A tryptophan, accompanied by a leucine and a cluster of acidic side chains, marks the binding site on this target, a DUF4440 domain-containing protein from Acidobacteriota.

Target sequence: MAATCPTNQSKEENTLVQAEQTWAKALEKHDSDVVSCLMAEEFQDTDSNGELHDRTQALAHIPQRPAYSNRLENVRARVYGDFAFVRGLNKVVDSSGKLLAQVRFTDMFVYRDGRWQAVAGQETLVTKKAP

The starting design, a 68-residue minibinder: NVLALFSRRGGPWPSSAEQLREAIEEAEEELRELREKGDKSEDDEEQIEMIKRIKKILEEKLRQVEAQ

Every structure and every effect on binding here is computed, not measured. Each mutant is compared with the parent, the best design so far. Changes and numbered positions always refer to the binder, while residues written like W23 are the target's unless called the binder's.

At the start, the binder's first helix meets S48, Y68, V103 and L125. The following loop sets the arginine at position 9 against W23 and L27, with salt bridges to D107 and E123, and the third helix lies along K98, L99 and L100.

## Mutant 1

Q: If the parent acquires G to N at position 10 and R to L at position 53, which way does binding move?

A: Sharply downward, the prediction says. The loop asparagine keeps glycine's backbone hydrogen bond to H61, adds one to D45 and touches A58. In the third helix, leucine still rests on K98 and L100 but cannot make arginine's hydrogen bond to the L99 backbone. Either change could be responsible.

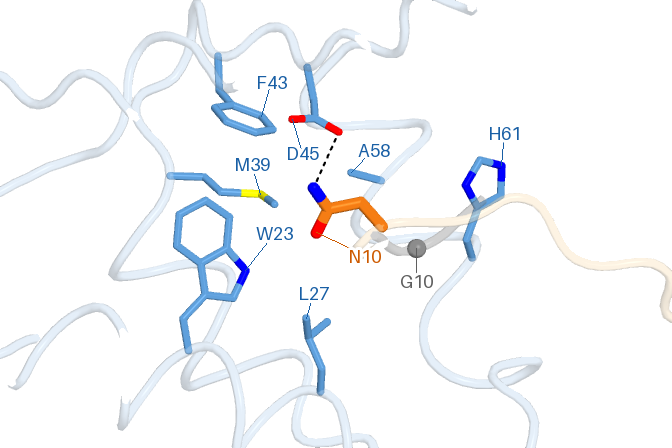
G to N at position 10 near D45, A58 and H61, with the old residue gray, the new one orange and the target's residues blue. Dashes in these pictures mark polar contacts in a single prediction; only those that persist from model to model count as bonds in the text.

## Mutant 2

Q: Do G to S at position 11 and E to R at position 46 hurt binding?

A: Yes, predicted binding suffers. Both positions previously only graze the target; now the loop serine hydrogen-bonds to D47 and the third-helix arginine leans on K129. However, position 8 loses its packing against D47, and position 50 against L100, so the new contacts may come at the expense of better ones.

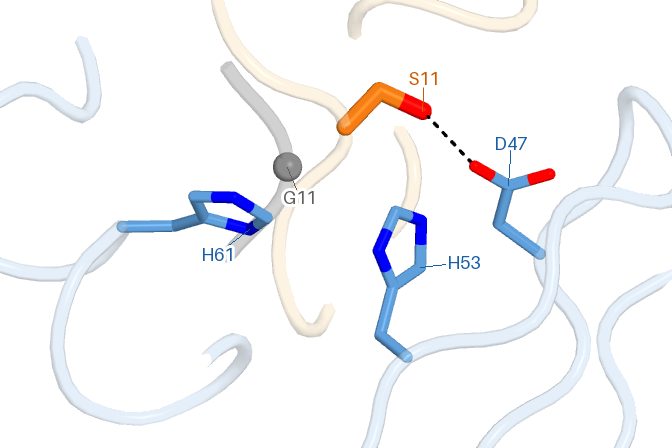
G to S at position 11, beside the target's D47, H53 and H61.

## Mutant 3

Q: Briefly, what do R to M at position 8, M to F at position 50, R to V at position 53 and I to T at position 57 do to binding?

A: They are predicted to impair it severely, and the binder cannot be placed reliably. Methionine cannot keep the loop's salt bridge to D47, while the other changes rework the helix face covering K98, L99 and L100. Disturbing both regions may be too much.

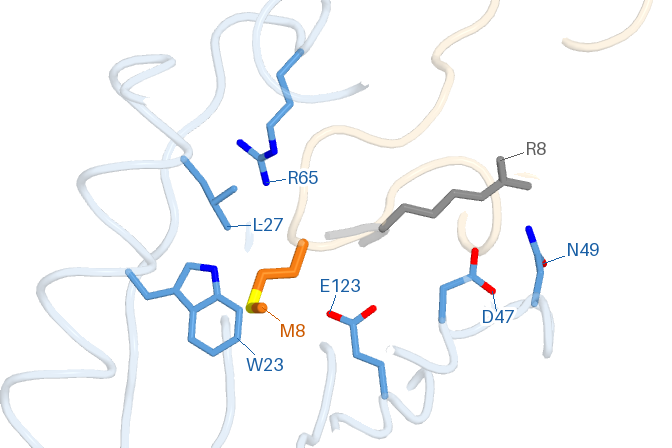
R to M at position 8, overlaid on the parent's pose near D47, N49 and E123.

## Mutant 4

Q: With R to F at position 8 and I to M at position 54, would the binder hold on more firmly?

A: No, less firmly, as modelled. Phenylalanine finds a largely hydrophobic patch including L27, L72 and F105, but gives up the D47 salt bridge, and the binder's R9 loses L27 and its bridge to E123. Position 54 only brushes L100 either way. The ring plausibly competes with its neighbour for space.

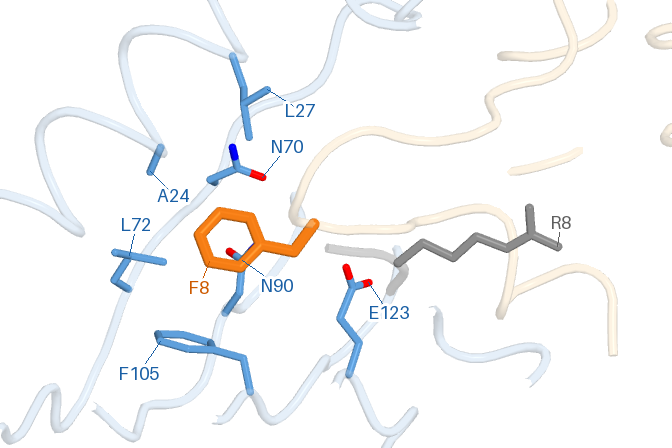
R to F at position 8 among L27, L72, F105 and E123, with the parent overlaid on the new pose.

## Mutant 5

Q: Which way does affinity shift with G to N at position 10, P to L at position 12, E to Y at position 46 and R to Q at position 53?

A: Downward; computed affinity drops. Asparagine hydrogen-bonds to D47, H53 and H61, leucine adds Q64 to proline's H61 contact, and tyrosine reaches Q102 and T127 through K129. Against that, glutamine loses arginine's hold on L99 and L100, and positions 7, 8 and 9 each shed contact. These losses may outweigh the gains.

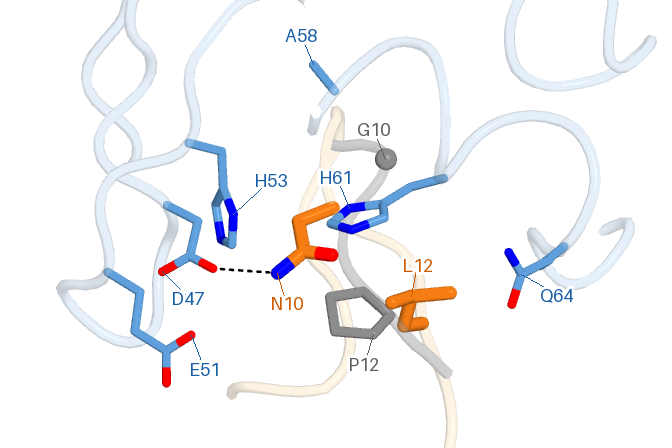
G to N at position 10 and P to L at position 12, with D47, H53, H61 and Q64.

## Mutant 6

Q: Suppose the parent takes A to L at position 4, S to N at position 7, G to M at position 10 and G to F at position 11. Where does binding go?

A: Far downward in the prediction, with no dependable bound structure. Small residues near S48 and H61 all become larger, so crowding or lost glycine flexibility is a possible cause.

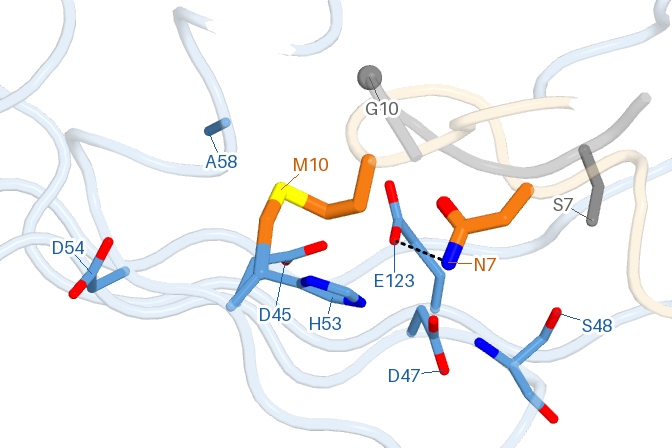
G to M at position 10 and S to N at position 7, near D45, S48, H53 and E123.

## Mutant 7

Q: Is binding hurt by L to V at position 3, L to H at position 5, F to G at position 6 and E to R at position 46?

A: Yes, it is expected to suffer badly, and the binder's placement becomes uncertain. Glycine removes the ring resting on Y68 and may loosen the first helix, while valine shortens the side chain meeting L125. Positions 5 and 46 have little contact to lose.

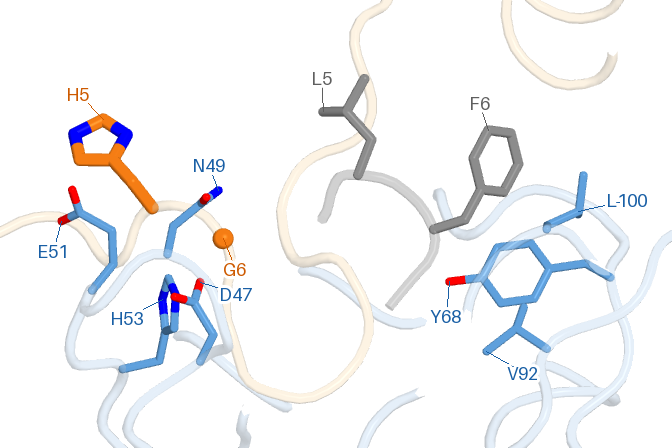
F to G at position 6 and L to H at position 5, overlaid on the parent's pose near N49, Y68, V92 and L100.

## Mutant 8

Q: In short, how do R to Y at position 9, P to N at position 12, R to M at position 53 and I to Q at position 54 affect binding?

A: They greatly impair predicted binding, leaving no trustworthy pose. Tyrosine cannot replace arginine's salt bridges to D107 and E123, which makes it a natural suspect. Yet the proline against H61 and the arginine bonded to L99 disappear too.

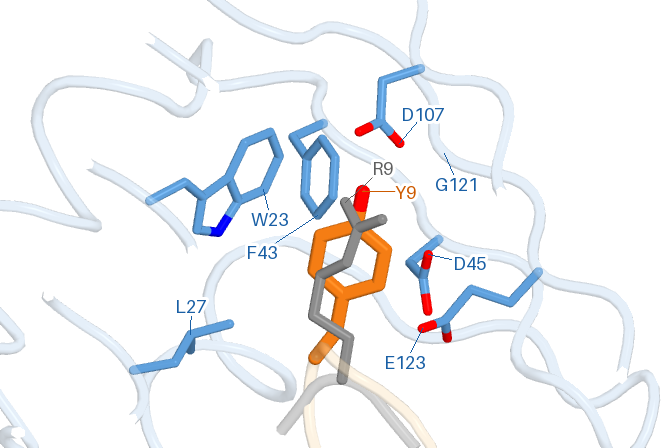
R to Y at position 9, among W23, L27, D107 and E123.

## Mutant 9

Q: Given S to G at position 7 and G to D at position 10, would the binder grip more firmly?

A: Yes, its predicted grip is firmer, and this mutant becomes the parent. Glycine gives up serine's hydrogen bond to S48 and its packing on V103. Aspartate keeps the backbone bond to H61 and adds contact with A58, while position 4 gains N49 and position 8 a salt bridge to E51. Aspartate also sits near the like charges of D45 and E123, normally a penalty, so the contacts only partly explain the gain.

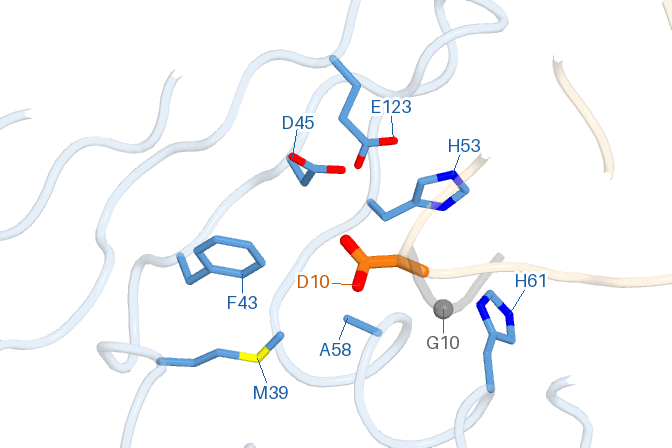
G to D at position 10, with D45, A58, H61 and E123.

## Mutant 10

Q: In which direction do R to H at position 8 and P to Q at position 12 shift affinity?

A: Downward; modelled affinity falls steeply. Histidine, shorter and mostly neutral, loses arginine's salt bridges to D47 and E51, and glutamine meets H53 where proline met H61. Position 6 also loses its backbone bond to Y68, and position 9 its bridge to D45, suggesting that the disturbance spreads.

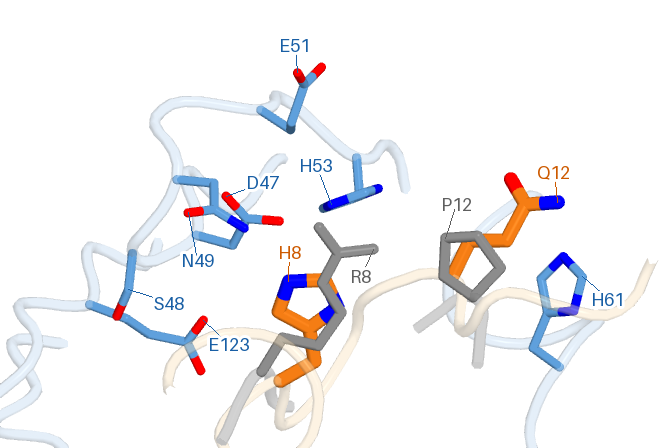
R to H at position 8 and P to Q at position 12, near D47, E51, H53 and H61.

## Mutant 11

Q: If the parent acquires G to L at position 7, R to K at position 9, P to V at position 12 and D to P at position 43, how does binding move?

A: A long way down, by prediction, with no reliable placement. Lysine keeps the charge but lacks the broad, forked head with which arginine bridges D45, D107 and E123. Added bulk at position 7, altered packing on H61 or proline in the third helix could also contribute.

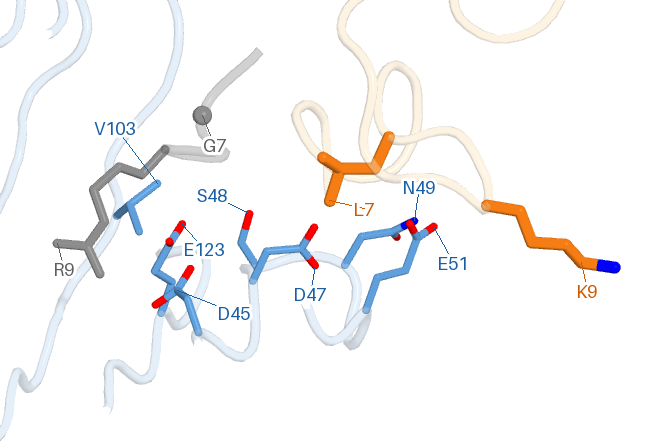
R to K at position 9 and G to L at position 7, overlaid on the parent's pose near D45, S48, V103 and E123.

## Mutant 12

Q: Do G to M at position 7 and W to Y at position 13 harm binding?

A: Yes, computed binding weakens. Methionine presses on Y68, V92 and A101, where glycine makes little contact. Tyrosine keeps the loop against H61, R65 and P66 and adds Q64, but lacks tryptophan's hydrogen bond to Y68. Position 47 also loses its bond to T127. The extra packing apparently fails to compensate.

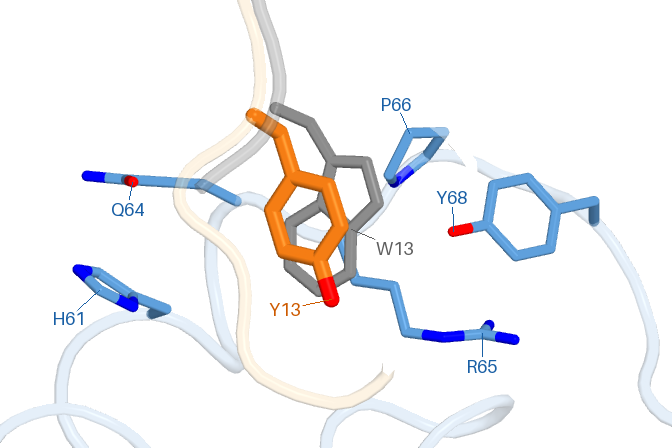
W to Y at position 13, beside H61, R65, P66 and Y68.

## Mutant 13

Q: Briefly, what becomes of binding with W to F at position 13, E to R at position 46, M to V at position 50 and I to S at position 54?

A: It is predicted to be much weaker, and no convincing complex emerges. Phenylalanine cannot hydrogen-bond to Y68 as tryptophan does, and valine and serine probably leave less hydrophobic surface against L99 and L100.

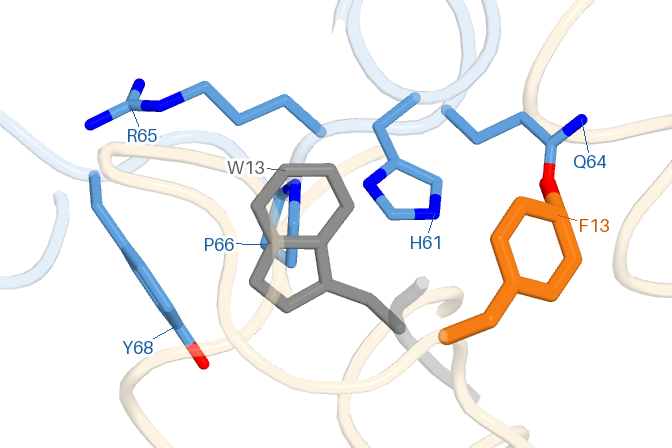
W to F at position 13, with H61, Q64, P66 and Y68.

## Mutant 14

Q: Would F to L at position 6 and D to V at position 43 give a firmer hold?

A: No, a looser one is expected. Leucine preserves both the packing and the backbone bond to Y68. Valine touches K129 but loses aspartate's hydrogen bond to that residue's backbone and its contact with K128, while position 47 lets go of T127. The visible losses lie in the third helix, though neither change is tested alone.

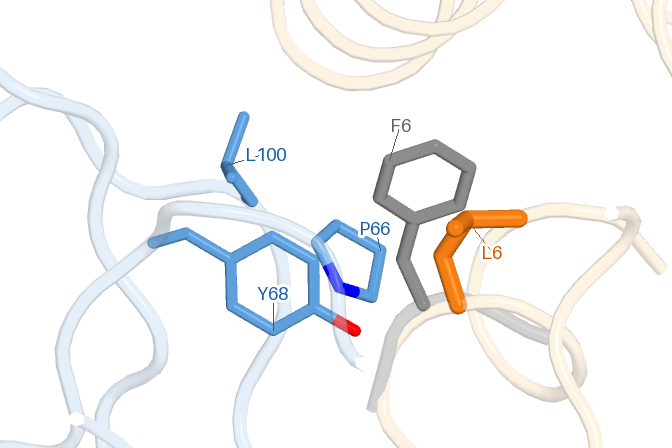
F to L at position 6, near P66, Y68 and L100.

## Mutant 15

Q: Which way do D to K at position 10 and D to N at position 43 push affinity?

A: Strongly downward, as computed. Lysine looks well suited, reaching W23 and F43 and bridging D45, D107 and E123, but those acids are already partners of the parent's R9. That arginine loses L27, suggesting competition for one pocket. Asparagine shifts the hydrogen bond from the K129 backbone to that of K128, and positions 6 and 47 lose their bonds to Y68 and T127.

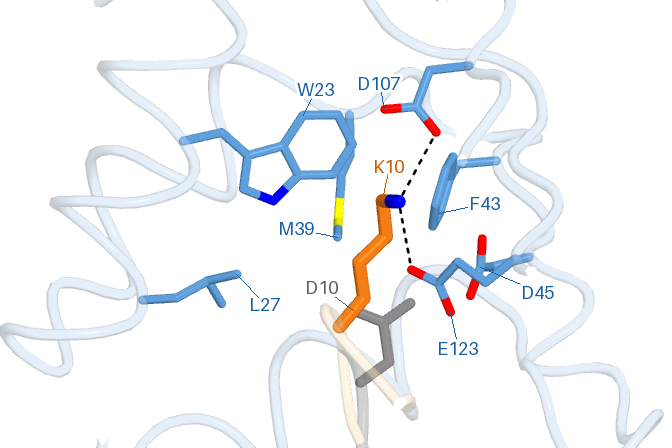
D to K at position 10, among W23, F43, D45, D107 and E123.

## Mutant 16

Q: Suppose the parent takes L to I at position 3, F to L at position 6, R to K at position 8 and D to L at position 43. Where does binding go?

A: Upward, the prediction says, and these changes are kept. Isoleucine adds A101 to the L125 contact, and leucine at position 6 holds Y68 as before. Lysine retains the D47 salt bridge but not the one to E51, while leucine at position 43 rests on K128 without bonding to K129. Better first-helix packing may help, but no single change can be credited.

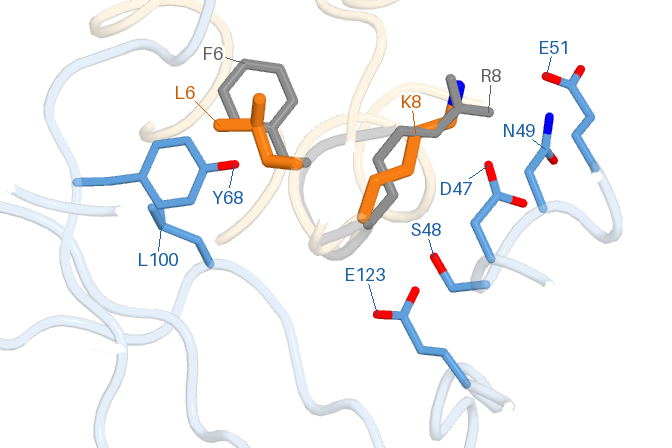
R to K at position 8 and F to L at position 6, with D47, E51, Y68 and L100.

## What the target wants

Mutant 16, which also carries the changes of mutant 9, is the best design overall. It is predicted to bind better than the start, with a confidently modelled interface.

Its sequence: NVIALLGKRDGPWPSSAEQLREAIEEAEEELRELREKGDKSELDEEQIEMIKRIKKILEEKLRQVEAQ

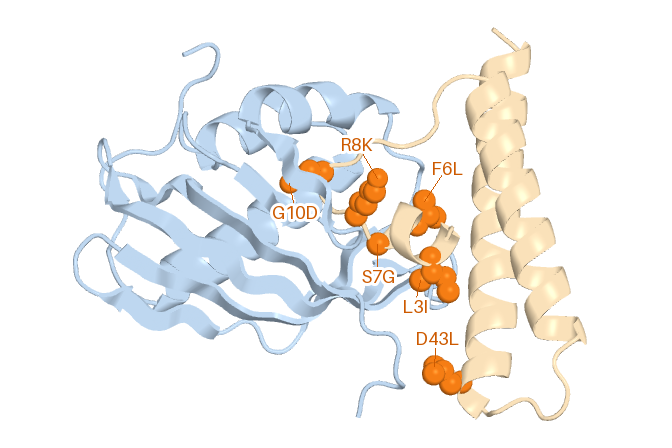
The final complex, with the target pale blue, the binder pale orange and side chains that differ from the start as orange spheres.

Because the changes always come in groups, preferences at single positions are inferences. In the binder's loop, the predictions favor arginine at position 9, lying on W23 and L27 and pairing with D45, D107 and E123. Around it they favor a positive charge at position 8 for D47, proline at position 12 for H61, and tryptophan at position 13 for R65, P66 and Y68. Aspartate at position 10 does well together with glycine at position 7.

On the helices, they favor hydrophobic side chains at positions 3 and 6 for L125 and Y68, and at positions 50, 54 and 57 around L100, with arginine at position 53 bonding to the L99 backbone. They disfavor bulk at position 7, a rival positive charge at position 10, smaller side chains over L100, and new contacts that displace those of the binder's R9.